# Side-chain changes in a minibinder for a GreA/GreB domain protein

The target is a bacterial transcription elongation factor GreA/GreB C-terminal domain-containing protein.

Target sequence: MSVAFRRDGDEEHLEPKFEIPIPPGPNRVTARGLRLIGETIDALEKQIAAGGEEAAINALKRDLRYWQTRQITAELMPVPTGETVEFGTTVTFALGGRERTLSIVGDDEADPTNHRIAFSAPLARAMIGAEAAEWVAFNGKEDAIEVLKISATEAD

Starting binder sequence: SKELKELKEKMDRNLELVLIAMLSLADVIEMLIEIYSKVRKFVRRSKNEEEVKELKEYYLEFLKKVEKQVKKDFGGKIASELYNFISQ

Computed backbone of the complex, before any changes:
């Protein structure tokens, strides 16, 4: 679950009866992502300790269970070399006649407004493994994406 | 009317992200839940029946396009499960 979507969305909580789905696959994180998970847990614990209406507290506890699971399962990834598209790289590519630059980050770090895409998103999965000047298949078209530039994403 | 415009713009932005496959499955689910909540709130609170009808039609078209793309990106079983999840 993306922190950015929660921060940009309605302040109303998800319905309390739903557990927040855990993204499938490995929980790869950047150093920034690991820090943000910890900060989110601290904030939720403080809000719960402060008290409030039962429904609001239950929603906070549901969120806390999600983030505690993410913290426990987090795999801090090394800084990539930038030679191929992989976790932690910033990629400039052309798709549909438009040039875009995105950073490939963990599932909880996705923030499209700030050009961060989860490594599990189909666009990122299509490009992972590619080198600069390679063409990659996407959406059933063999030469859909041209990878133009790859670098290690700068640390926050 | 300002609230209606903002909701339509939010759907447009998210649809663009879906169509270019920038969202993970978890992000699509979270986005759909958020948009559903906002649409439901508008429908409950609005006194303008024409705006309510317009929003419902726009939302249903938005869901149809999202489902189609989710089917391409994640498979038909997942697309059906997602649709059933948000329409309960």
């Amino acid at each position: 679950m993306s922190v950015a979507f929660r921060r940009d969305g309605d302040e109303e909580h998800l319905e309390p009866k739903f557990e927040i789905p855990i993204p499938p696959g490995p929980n790869r994180v950047t150093a920034r992502g690991l820090r943000l998970i910890g900060e989110t847990i601290d904030a939720l614990e403080k809000q719960i300790a402060a008290g409030g209406e039962e429904a609001a507290i239950n929603a906070l506890k549901r969120d806390l269970r999600y983030w505690q699971t993410r913290q426990i399962t987090a795999e801090l990834m090394p800084v990539p070399t930038g030679e191929t598209v992989e976790f932690g790289t910033t990629v400039t590519f052309a798709l549909g006649g438009r040039e875009r630059t995105l950073s490939i980050v963990g599932d909880d770090e996705a923030d499209p407004t700030n050009h961060r895409i989860a490594f599990s998103a189909p666009l990122a999965r299509a490009m992972i493994g590619a080198e600069a000047a390679e063409w990659v298949a996407f959406n059933g078209k063999e030469d859909a994406i041209e990878v133009l530039k790859i670098s290690a994403t700068e640390a926050d | 009317s300002k609230e209606l415009k903002e909701l339509k713009e939010k759907m447009d932005r998210n649809l663009e992200l879906v169509l270019i496959a920038m969202l993970s499955l978890a992000d699509v689910i979270e986005m759909l839940i958020e948009i559903y909540s906002k649409v439901r709130k508008f429908v409950r609170r609005s006194k303008n029946e024409e705006e309510v009808k317009e929003l419902k039609e726009y939302y249903l078209e938005f869901l149809k396009k999202v489902e189609k793309q989710v089917k391409k990106d994640f498979g038909g079983k997942i697309a059906s499960e997602l649709y059933n999840f948000i329409s309960q």

Every structure and outcome here comes from a computer prediction of the interface, and none is measured in a lab.

Variant 1. The change I33->E, in the binder's second helix, scores below the starting design. I33 has no consistent contact with the target, yet with glutamate there the binder cannot be placed reliably. Lost contacts don't explain this, though a charge may be unwelcome near the target's nonpolar F18 and I20. The isoleucine stays.

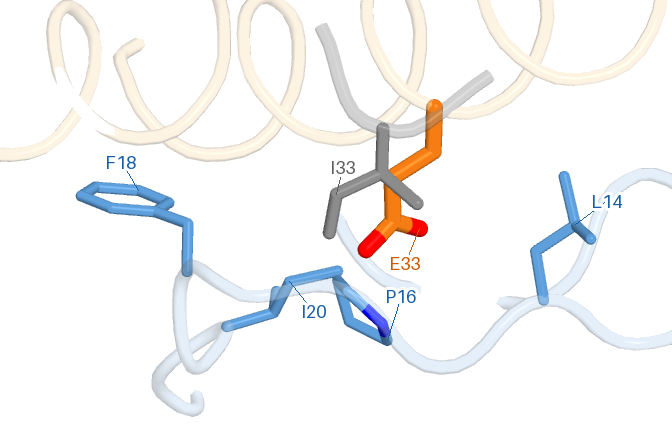
I33->E beside target L14, P16, F18 and I20, with the old side chain in gray, the new one in orange and the target's residues in blue. Each close-up shows one of several predicted models, with close polar atoms joined by dashes; the discussion ignores those that don't recur across predictions.

Variant 2. With Q69->L in the third helix, predicted affinity is about the same. The glutamine only grazes target N139, and the leucine, whose side chain cannot form hydrogen bonds, finds no lasting partner. Binder Y36 gains a contact with target F18, but there is no net benefit, and Q69 is retained.

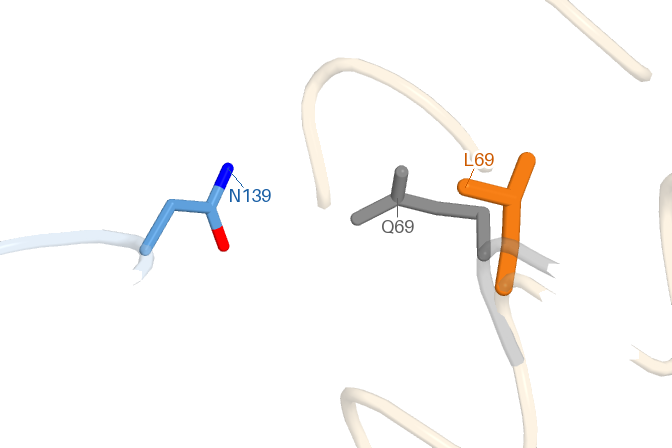
Q69->L shown with target N139.

Variant 3. L19->F/S24->E/E30->D is predicted to diminish binding. In the starting design, binder L19 brushes target N139, binder S24 lies lightly against target D107, A118, S120 and A121, and binder E30 hydrogen-bonds to the backbone of target S2. The variant has no dependable bound position. Extra bulk at 19, a larger, charged residue at 24 or shorter reach at 30 could each be responsible, and none is kept.

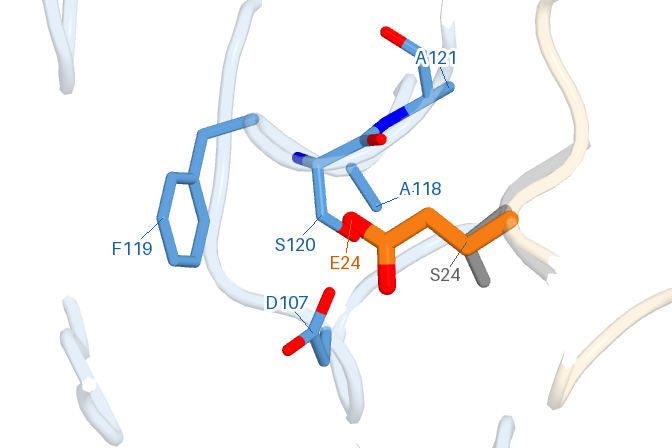
S24->E, laid onto the earlier design's pose, with target D107, A118, F119, S120 and A121.

Variant 4. When S24->D is made alone, the modelled interaction gets weaker. The serine sits in the loop between the binder's first two helices, and its light contacts give way to an uncertain placement of the whole binder. Aspartate may be too large for this spot, and it also brings a negative charge close to target D107. The starting design remains the best design so far.

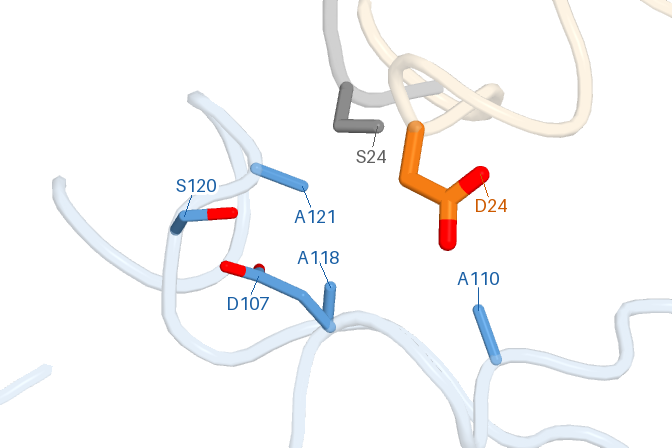
S24->D among target D107, A110, A118, S120 and A121.

Variant 5. K38->N, in the second helix, scores level with the starting design. Neither lysine nor asparagine holds a contact with the target. The binder shifts its position, but the charge at 38 seems to matter little, and the change is not carried forward.

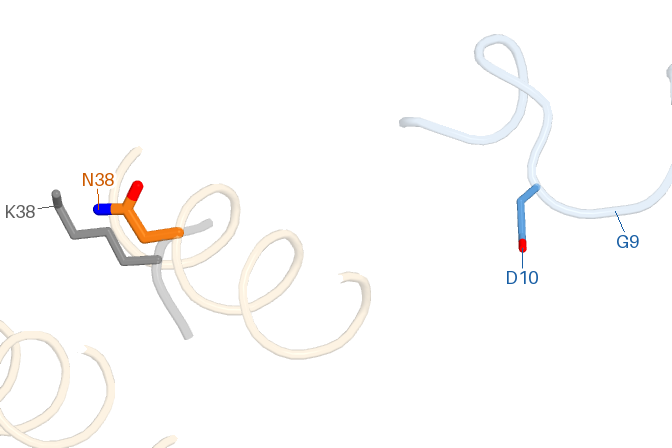
K38->N shown with target G9 and D10.

Variant 6. A design with N14->L in the first helix is expected to be a weaker binder. The asparagine has no regular partner on the target, while the leucine version yields no trustworthy complex. The contacts offer no explanation, although an effect on the binder's own fold is possible. N14 stays.

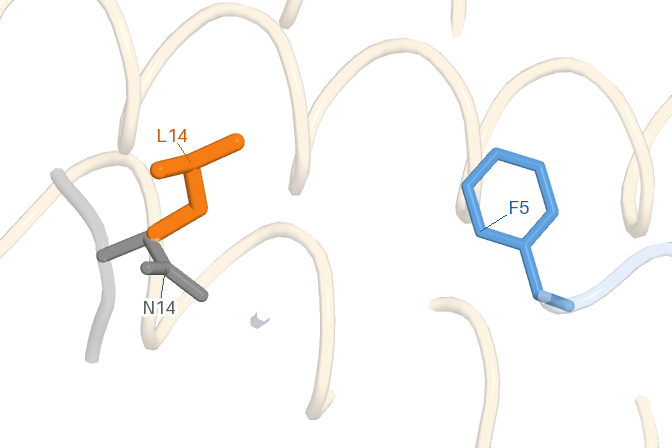
N14->L shown with target F5.

Variant 7. With A26->K, near the start of the second helix, predicted affinity increases greatly. The alanine rests only against target P23. Lysine keeps that contact, adds packing against target I20 and Y66, and forms a salt bridge with target D108 as the binder settles into a shifted position. Both parts of the side chain seem useful: the hydrocarbon stem lies along nonpolar surface, and the positive tip reaches an acid. This becomes the best design so far.

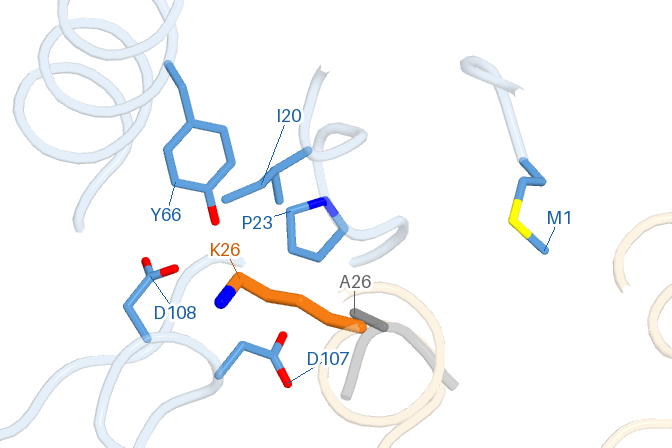
A26->K with target M1, I20, P23, Y66, D107 and D108.

Variant 8. Adding E30->V to the K26 design leaves the modelled interaction essentially unchanged. The glutamate, one helical turn beyond K26, leans on target I20, which the shorter valine only just reaches. Further along the helix, binder R44 picks up a salt bridge with target E11. The acid at 30 looks dispensable, but the change is not adopted here.

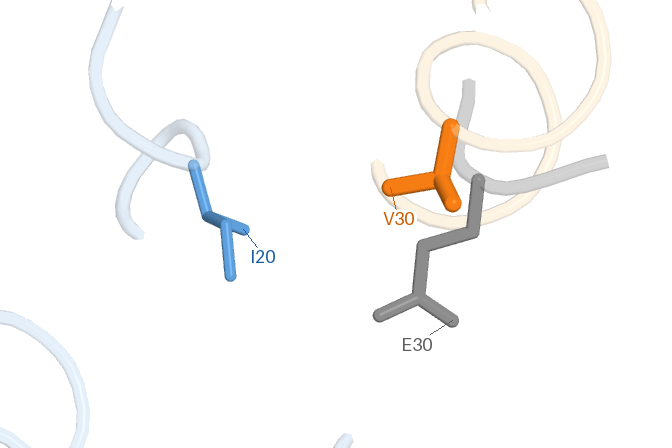
E30->V beside target I20.

Variant 9. A21->W/K26->M/I86->W scores far below the best design so far. Before the changes, binder A21 nestles against target P122, L123 and F138 and shares a backbone hydrogen bond with L123, while binder I86 has no stable contact. Afterward, no reliable complex emerges. Tryptophan may overfill the space at 21, and methionine cannot reproduce the salt bridge from binder K26 to target D108, but the effects cannot be separated. All three changes are dropped.

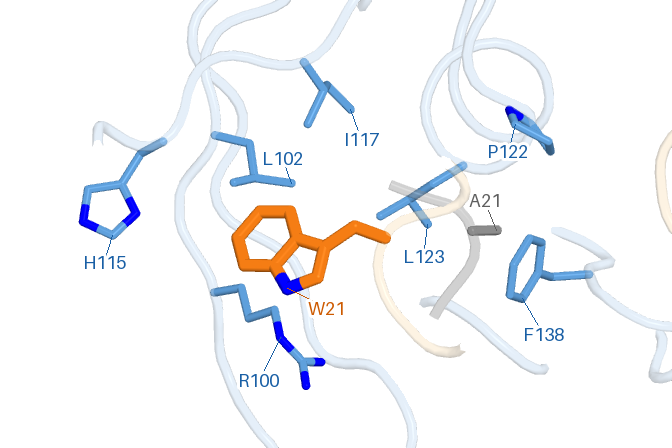
A21->W, laid onto the earlier design's pose, with target residues including L102, I117, P122, L123 and F138.

Variant 10. Predicted affinity decreases sharply with S24->K/D73->Y/F85->I. At binder position 24, contact moves from target A121 to D107 and A118. The tyrosine at 73 keeps the aspartate's contact with target P122 and adds N139, while the isoleucine at 85 loses the phenylalanine's packing against target V3, A4 and F5. The binder also shifts, parting its A21 from target L123 and its E30 from target I20, and breaking its K26 salt bridge. Those losses plausibly outweigh the new contacts, though no single change can be blamed. The variant is set aside.

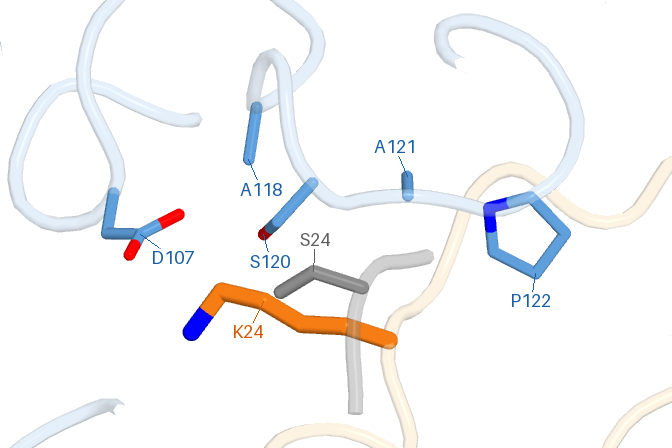
S24->K with target D107, A118, S120, A121 and P122.

Variant 11. L32->I, in the second helix, makes no appreciable difference to predicted binding. Neither of these similar nonpolar side chains engages the target steadily. Binder Y36 and Y59 both come to rest against target A4, without any evident payoff, so L32 stays.

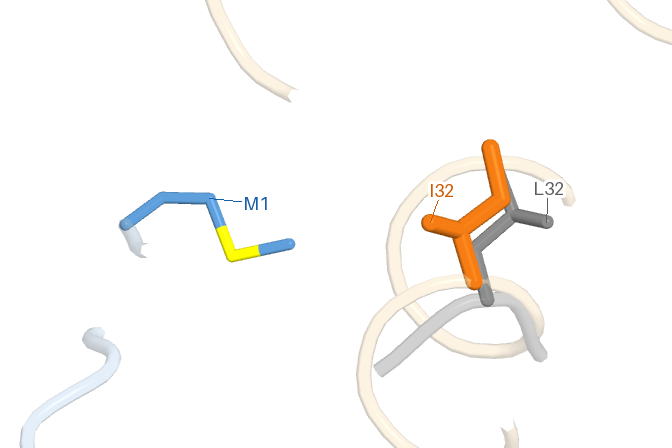
L32->I shown with target M1.

Variant 12. With I29->D, also in the second helix, the modelled interaction gets much weaker. The isoleucine fits against target M1 and P21, whereas the aspartate version has no well-defined place on the target. The likely reason is that aspartate removes hydrophobic packing and puts a charge where it would have to shed water with little in return. I29 is retained.

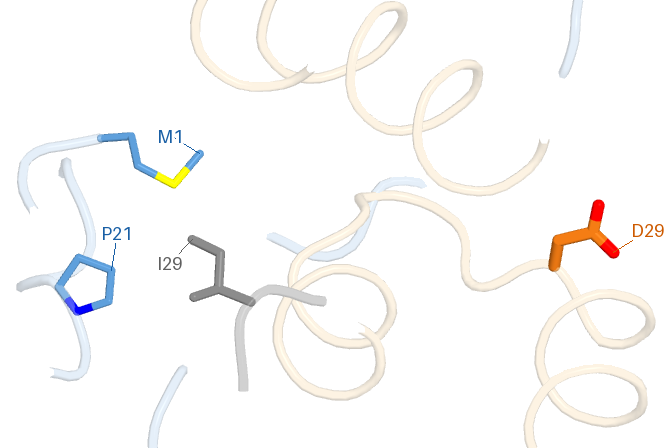
I29->D, laid onto the earlier design's pose, beside target M1 and P21.

Variant 13. The S24->E/L32->M/F85->Y design is expected to be a far weaker binder. In the best design so far, binder S24 touches target A121, binder F85 covers target V3, A4 and F5, and binder L32 has no steady partner. The variant cannot be positioned with any certainty. Glutamate at 24 is a reasonable suspect, given the result for aspartate alone, but the other changes may contribute. None is kept.

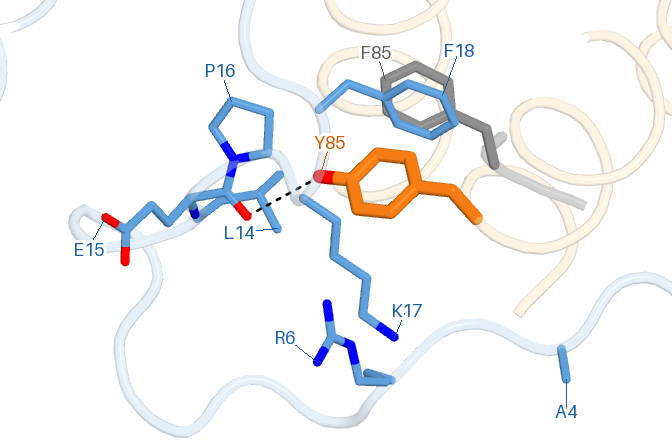
F85->Y with target residues including A4, R6, L14, P16 and F18.

Variant 14. F85->D, in the fourth helix, scores about the same as the best design so far. Aspartate still touches target F5 but gives up the ring's contacts with V3 and A4. That such a drastic swap is tolerated suggests this packing contributes little, and that the losses in variants 10 and 13 may arise elsewhere. F85 stays.

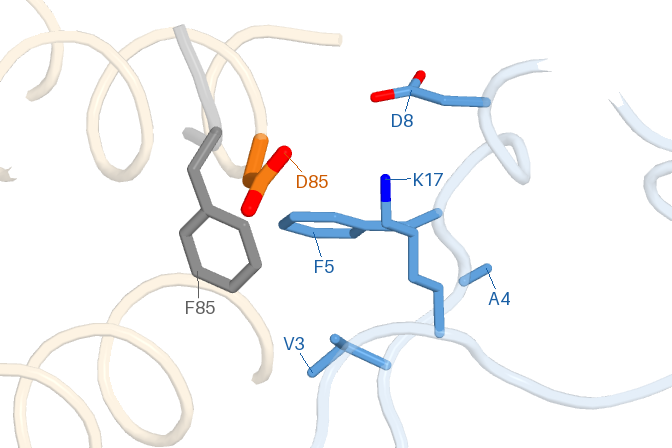
F85->D with target V3, A4, F5, D8 and K17.

Variant 15. A21->G, in the loop after the first helix, is predicted to boost binding substantially. Removing the methyl group gives up packing against target P122, L123 and F138, but the backbone hydrogen bond with L123 survives. Meanwhile, target N139 gains hydrogen bonds with binder Q69 and with the backbone of binder L19. Glycine's small size and wider range of backbone angles may let the loop settle so that these bonds can form. The best design so far now carries G21 and K26.

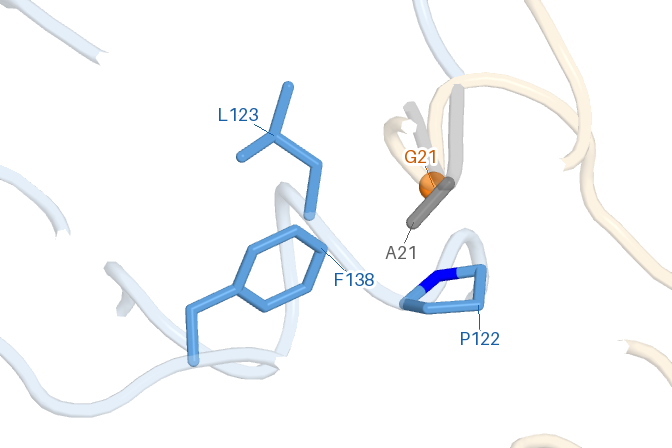
A21->G beside target P122, L123 and F138.

Variant 16. With I20->N/E30->V/R40->Q, the modelled interaction gets stronger. At binder position 20, asparagine skims target R100, L123 and F138 much as isoleucine does, losing a faint contact with L95. Valine at 30 meets target I20, as the glutamate does. At 40, arginine's contact with target L14 gives way to a glutamine that hydrogen-bonds to the backbone of target A4 and lies against F5. Elsewhere, binder S24 gains packing with target S120, the backbone of binder S46 hydrogen-bonds to target R7, and binder K26 trades packing against target Y66 for a hydrogen bond. Binder E16 loses its salt bridge with target R100, and binder M22 leaves target P112. Q40 is a plausible contributor, since E30->V alone is neutral in variant 8, but no variant isolates it. All three changes are kept.

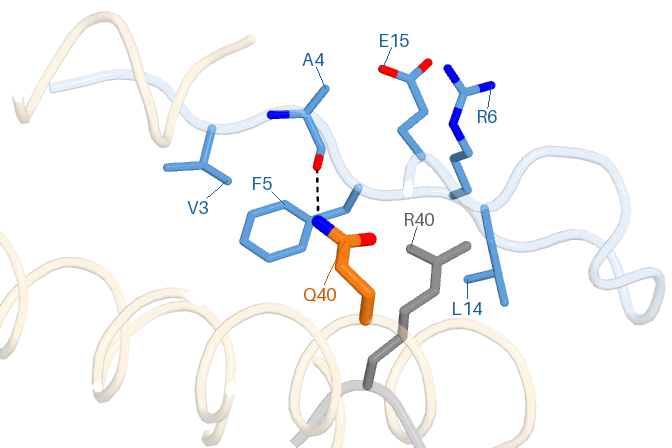
R40->Q with target V3, A4, F5, R6, L14 and E15.

The best design overall is variant 16, which carries I20->N/A21->G/A26->K/E30->V/R40->Q and scores far above the starting design.

Final binder sequence: SKELKELKEKMDRNLELVLNGMLSLKDVIVMLIEIYSKVQKFVRRSKNEEEVKELKEYYLEFLKKVEKQVKKDFGGKIASELYNFISQ

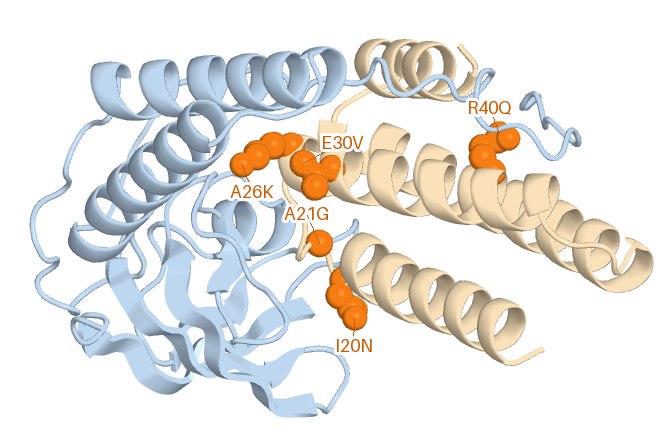
The whole final complex, with the target in pale blue, the binder in pale orange and the side chains that differ from the start as orange spheres.

Against this target, the predictions most clearly favor lysine at binder position 26 and glycine at 21, each of which brings a large gain as a single change. Position 26 suits a long, positive side chain that can lie along target I20 and P23 while reaching Y66 and D108. Position 21 seems to need minimal bulk, with its backbone bonded to target L123. Nearby, small, neutral serine is preferred at 24, and hydrophobic isoleucine at both 29 and 33, where it meets target P21 and F18 respectively in the final model. Binder N20, V30 and Q40 are favored as a set.

The rest of the modelled interface is less well tested. Binder L17 and M22 supply nonpolar contacts to target P112, L102 and I117, binder D73 and F74 meet target P122, and binder Q69 hydrogen-bonds to target N139. The target's N-terminal M1, V3 and F5 lie against a largely nonpolar surface that includes binder V39, V43, Y59, L60, L63 and Y83. Salt bridges join binder E16, R45 and E49 to target R98, E11 and R7, respectively.

The predictions argue against acidic side chains at binder positions 24, 29 and 33 and, for unclear reasons, leucine at 14. Tryptophan at 21, lysine at 24 and methionine at 26 are also suspect, though each appears only alongside other changes. The single swaps at 30, 32, 38, 69 and 85 are tolerated, which suggests some freedom there. Overall, the predictions favor small residues at 21 and 24 in the loop, followed by a helix that opens with a long positive side chain and turns a hydrophobic face to the target.